# Tuning a nanobody against a bacterial ASCH domain protein

The target is a bacterial ASCH domain-containing protein.

Target sequence: MDHGPDAMIALSIRQPYIELILRGIKKIEYRTRPTRRRERVYLYASTILADDPQSWAHLGLDPDELTRGRLVGTVEIVDCTGAPGDYQWRLARPERLAQPIRPLKRPQPMFFYPF

Starting nanobody: QVQLVESGGSLVQPGGSLRLSCAASGRTDSIDVMGWFRQAPGKEREFVAAIILLDGVINYADSAKGRFTLSRDNTKNTVYLQMNSLKPDDTAVYYCAAINFNTPGSPGGPPTYWGQGTQVTVSS

Predicted structure:
């Protein structure tokens, strides 16, 4: 709250990708569009899952235990490389929120201000 | 360019034990998860056990819990599957698999690399 909730934008990502980011395993977010943002962003866990939860068994992840529809952490966007249609957004220093936060504004597919 | 080579598959009797090994070579620094899948005749390939190399966390399928133990050597390039109390239902081709989460593919999708498989047959 005190570190600028009005100024900090959220990045919407589907599970299980956010959990992998928070664990430090996933460090590259693949997108079709570039970003010039070089800042800390909230991680908003989309209500839509990325793939079939049965394919997550090797990760030890239960879909019922993964938070969705909430801000769950923050991460810093530190670089963007690639070419049109195939960009790599490099992420660093993920931090899990102590408590998931419900956004006050309607989530959007990519970036949105949650407060 | 990762190659995975399995060994240790054999014919064993019910109640027996078997140890599978998988050696990885090539660009092994890109591997985030190593583990085992299996495919019985006429069935879909299913997860057995895997280790997340970053933190050493091991995950088992329900069918493997309590009977199978996954381990790795200190080099992190070889994983082992110790299979105890084997049942006829464990009969399958066992595949070593590796996953790289920092590629264009889906981190929750199919493994990035597969071995050729090793046959385990449990028969009375």
């Amino acid at each position: 709250m005190d570190h600028g909730p009005d100024a900090m934008i959220a990045l919407s990502i589907r599970q299980p990708y956010i959990e992998l980011i928070l664990r430090g395993i996933k460090k590259i977010e693949y997108r079709t569009r570039p970003t010039r943002r070089r800042e800390r962003v909230y991680l908003y866990a989309s209500t839509i899952l990325a793939d079939d939860p049965q394919s997550w068994a090797h990760l030890g992840l239960d879909p019922d235990e993964l938070t969705r529809g909430r801000l769950v952490g923050t991460v810093e966007i530190v670089d963007c490389t690639g070419a049109p249609g195939d960009y790599q957004w490099r992420l660093a220093r993920p931090e899990r929120l102590a408590q998931p936060i419900r956004p006050l504004k309607r989530p959007q597919p990519m970036f949105f201000y949650p407060f | 360019q990762v190659q995975l080579v399995e060994s240790g598959g054999s014919l064993v009797q019910p109640g027996g034990s078997l140890r599978l090994s998988c050696a990885a070579s090539g660009r092994t620094d890109s591997i985030d998860v190593m583990g085992w899948f299996r495919q019985a005749p006429g069935k879909e390939r299913e997860f057995v056990a895997a280790i997340i190399l970053l933190d050493g966390v091991i995950n088992y399928a329900d069918s493997a819990k309590g009977r199978f133990t996954l381990s790795r050597d200190n080099t992190k390039n070889t994983v082992y599957l110790q299979m105890n109390s084997l049942k006829p239902d464990d009969t399958a081709v066992y595949y070593c698999a590796a996953i790289n989460f920092n590629t264009p593919g889906s981190p929750g999708g199919p493994p990035t690399y597969w071995g050729q498989g090793t046959q385990v047959t449990v028969s009375s």

All structures and binding effects described here are computed predictions rather than measurements.

## Step 1: L53S/T103S

This pair is predicted to stabilize the complex and becomes the baseline. In the binder's CDR3 loop, T103 only grazes target Y30, whereas S103 hydrogen-bonds to it through the backbone. Position 53 in CDR2 has no lasting contact either way. The pose also shifts, costing binder S106 and G108 their hydrogen bonds to target D51 and S55, so the gain has no obvious single source.

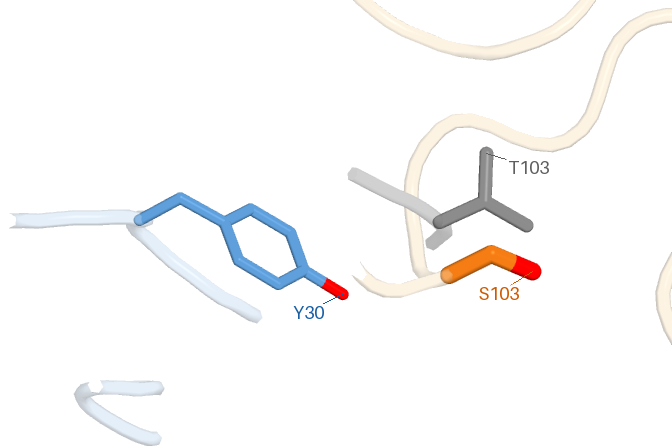
T103S beside target Y30, with the old side chain gray, the new one orange and the target blue. Only one of the repeated predictions is pictured each time, with dashes for its possible hydrogen bonds; the text counts only contacts that most of the models share.

## Step 2: L54Y/N59F

Predicted binding is sharply reduced. In the baseline's CDR2, L54 rests against target G24 and I25, while N59 hydrogen-bonds to the backbone of target H58. The variant has no reliable pose. Phenylalanine cannot make that side-chain bond, though the bulk of either new ring could also be responsible.

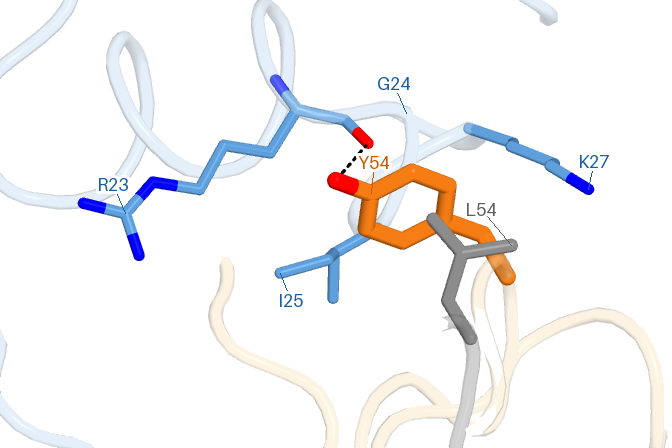
L54Y near target R23, G24, I25 and K27.

## Step 3: A50L/I99N

The variant scores far below the baseline. Binder A50 (CDR2) and I99 (CDR3) both lie against target H58, and no convincing pose survives their replacement. Leucine may crowd the histidine, while asparagine may deprive it of a nonpolar surface.

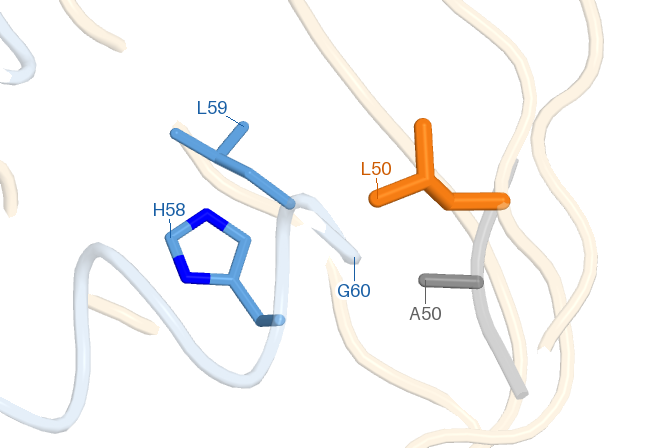
A50L beside target H58, L59 and G60.

## Step 4: N59R

N59R is predicted to destabilize the complex severely, leaving the pose uncertain. The binder's asparagine bonds to the backbone of target H58 while fitting against H58 and G60. Arginine can donate hydrogen bonds too, but is probably too long for this geometry.

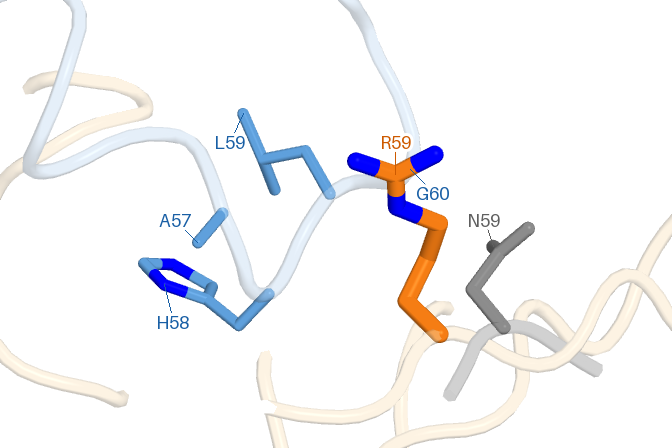
N59R with target A57 through G60.

## Step 5: N59L/P104R

These mutations bring a large predicted loss and no dependable pose. Leucine is close to asparagine in size but lacks the amide that bonds to target H58. In CDR3, arginine replaces a proline lying against target Y30, so either mutation could contribute.

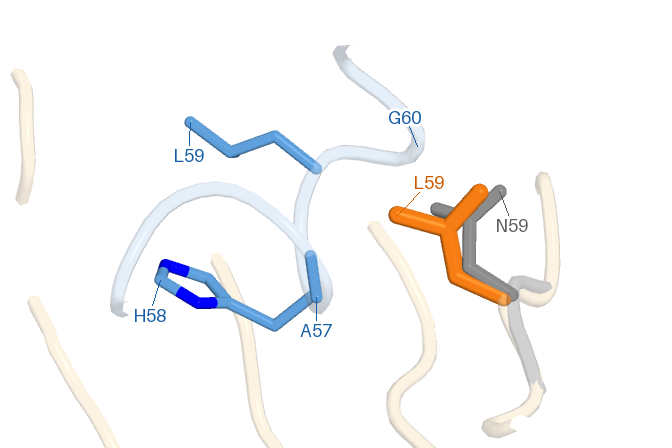
N59L laid onto the baseline pose, near target A57 through G60.

## Step 6: A50V/G105T

Predicted binding is reduced. Binder V50 still touches target H58, and position 105 in CDR3 makes no steady contact before or after. Nearby, binder I52 loses target L59, while binder N59 gains a bond to that residue's backbone but loses target G60. The branched valine may be nudging CDR2 aside.

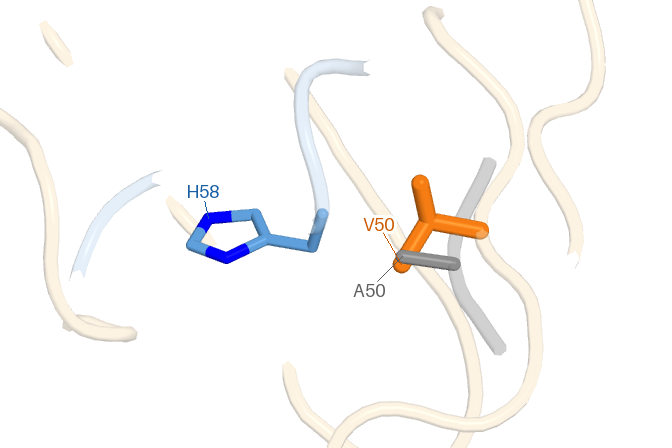
A50V beside target H58.

## Step 7: N102D

This mutation scores far below the baseline, with no trustworthy pose. In CDR3, N102 hydrogen-bonds to the backbone of target I25, K27 and I28. Aspartate has nearly the same shape, but it is negatively charged and its side chain cannot donate hydrogen bonds. It probably leaves backbone carbonyls without a partner.

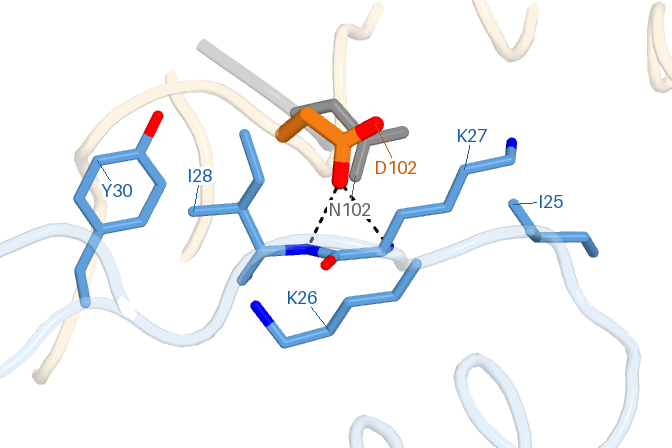
N102D among target I25, K26, K27, I28 and Y30.

## Step 8: A50V/P104R

The result is a predicted loss. Binder R104 keeps proline's contact with target Y30, adding a backbone hydrogen bond to it and a salt bridge to target D86. V50 stays against target H58, but binder I52 again loses target L59. Because step 6 shares A50V, valine is the likelier liability, although it is never tested alone.

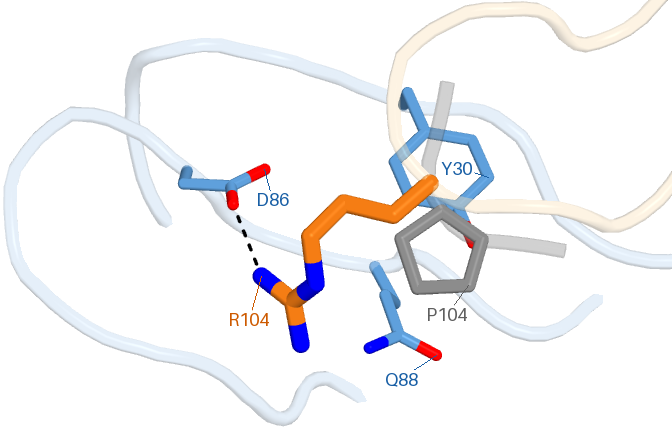
P104R with target Y30, D86 and Q88.

## Step 9: I52E/S103D

Predicted binding falls steeply, and the binder cannot be placed with confidence. I52 in CDR2 normally sits against target I25 and L59, a hydrophobic patch where burying glutamate should be costly. S103D adds another negative charge where the binder's backbone meets target Y30.

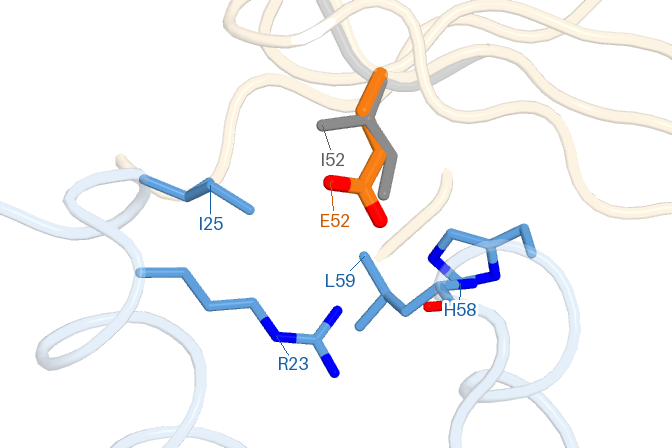
I52E laid onto the baseline pose, near target R23, I25, H58 and L59.

## Step 10: F101Y

F101Y delivers a large predicted gain and joins the baseline. This CDR3 ring keeps its contacts with target L20 and L59, trades I25 for Y17, and now hydrogen-bonds to target H58. Tyrosine's hydroxyl plausibly explains the gain by adding a polar anchor while preserving aromatic packing. Elsewhere, binder N59 gains a bond to the backbone of target L59, while binder A50 and I52 lose touch with target H58 and L59, respectively.

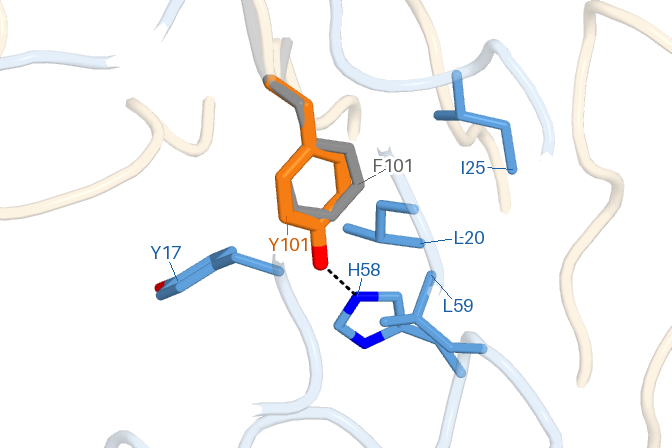
F101Y among target Y17, L20, I25, H58 and L59.

## Step 11: V33G/P104V

The pair is predicted to destabilize the complex greatly, and no clear pose emerges. Glycine removes the CDR1 side chain that leans on target H58. Binder P104 only brushes target Y30 in this baseline, but replacing proline and introducing glycine could each loosen a loop.

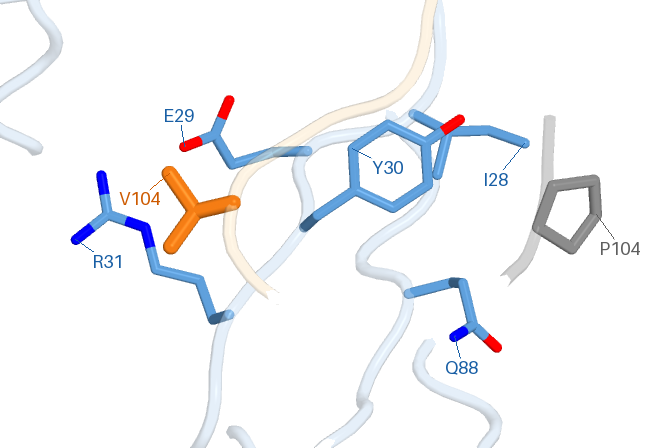
P104V laid onto the baseline pose, near target I28 through R31 and Q88.

## Step 12: I52E/P110F

This variant scores far below the baseline and lacks a reliable pose. Binder I52 had been touching target I25, while P110 in CDR3 scarcely reached target Y17. A second large loss involving I52E suggests that charge is unwelcome there, though both tests include another mutation.

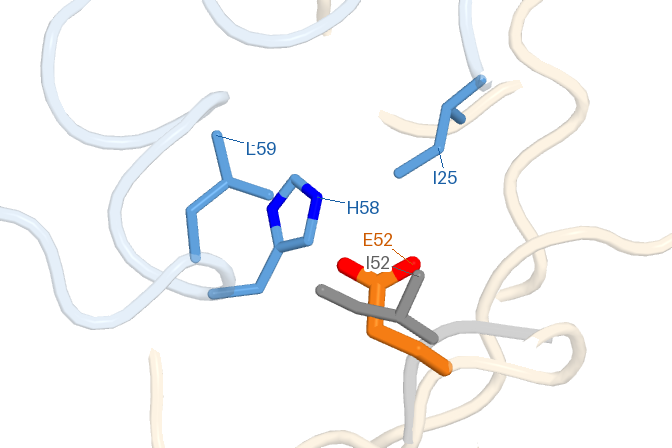
I52E beside target I25, H58 and L59.

## Step 13: P104K/P111T

Predicted binding is improved, and both mutations carry forward. Binder K104 forms a salt bridge with target D86, lies along target Y30 and takes over the backbone bond to it from binder S103. Binder D32 also gains contact with target I25. Position 111 in CDR3 has no lasting contact either way, so lysine is the likelier contributor, but its effect is not isolated.

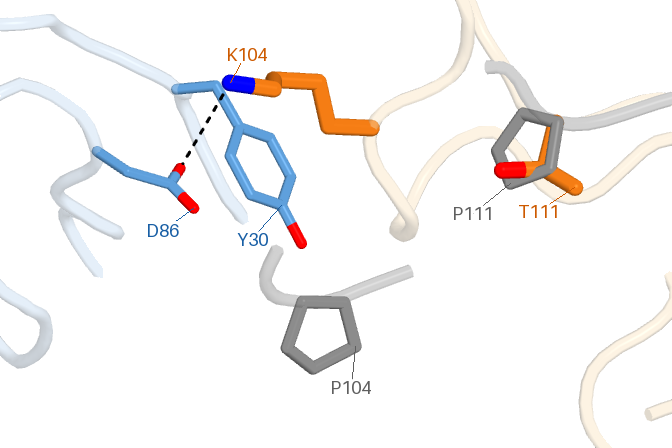
P104K/P111T with target Y30 and D86, the previous binder laid onto the new pose.

## Step 14: Y101F

The reversion gives a predicted loss. Binder F101 contacts target Y17, L20, I25 and L59, but cannot hydrogen-bond to target H58. Since the packing largely survives, this supports the idea that the hydroxyl itself matters.

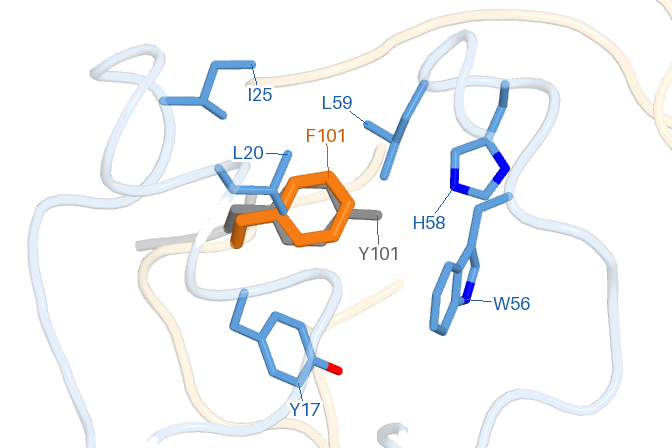
Y101F among target Y17, L20, I25, W56, H58 and L59.

## Step 15: V33L

V33L scores below the baseline. Leucine touches target H58 just as valine does, but binder Y101 loses its contact with target Y17. The longer side chain may disturb the fit around the histidine.

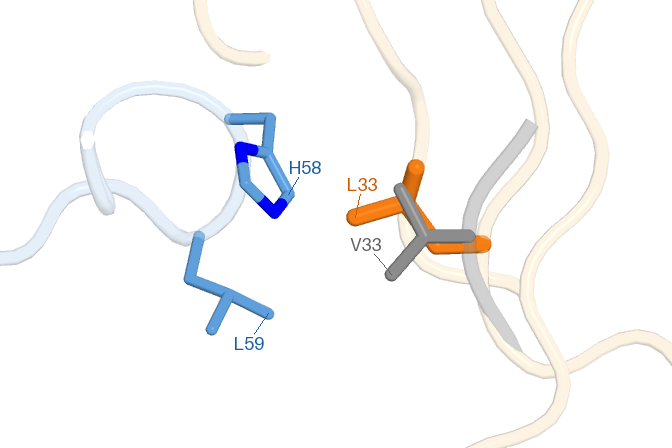
V33L beside target H58 and L59.

## Step 16: N59V/Y101W

Predicted binding is greatly reduced, with no credible pose. Valine removes the binder amide that bonds to the backbone of target H58 and L59. Tryptophan removes the hydroxyl that reaches target H58 and may be too large for the space beside target L20. Their effects cannot be separated.

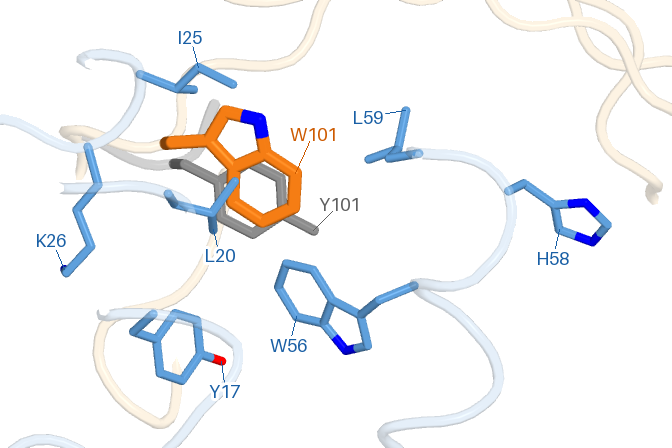
Y101W near target residues including Y17, L20, H58 and L59.

## Step 17: N59R/S103W

A large predicted loss follows, and the pose is unresolved. Binder S103 only skims target Y30, whereas binder N59 bonds to the backbone of target H58 and L59. N59R alone caused a large loss in step 4, so this says little about the tryptophan.

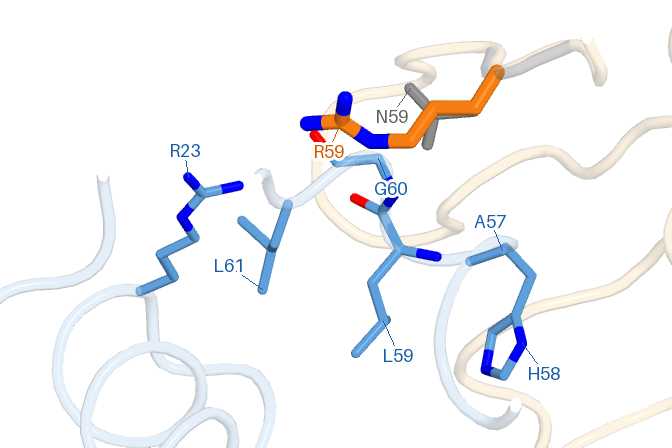
N59R laid onto the baseline pose, near target R23 and A57 through L61.

## What this target wants from a binder

The best design comes from step 13. It carries L53S/F101Y/T103S/P104K/P111T, and its predicted binding is far better than that of the starting nanobody, with a confidently modelled interface.

Final nanobody: QVQLVESGGSLVQPGGSLRLSCAASGRTDSIDVMGWFRQAPGKEREFVAAIISLDGVINYADSAKGRFTLSRDNTKNTVYLQMNSLKPDDTAVYYCAAINYNSKGSPGGPTTYWGQGTQVTVSS

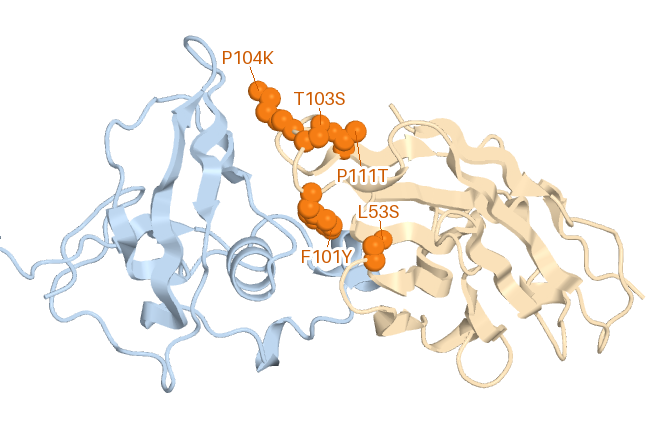
The final complex, with the target pale blue, the binder pale orange and side chains that differ from the start as orange spheres.

The predictions favor a snug, mostly nonpolar enclosure for target H58, built from binder V33, I99 and the framework residues F37 and F47. Tyrosine suits binder position 101, where it bonds to that histidine while packing against target Y17, L20 and L59. Binder D32, I52 and L54 cover target I25.

They also favor asparagines at binder positions 59 and 102, whose short amides grip the target's backbone. Every variant replacing either one suffers a large predicted loss. At binder position 104, a long, positively charged side chain can lie along target Y30 and reach D86, although the evidence for lysine comes from a paired mutation.

The clearest changes to avoid are N59R, N102D, V33L and removal of the Y101 hydroxyl. Paired mutations also argue, less firmly, against enlarging binder A50 or making I52 acidic.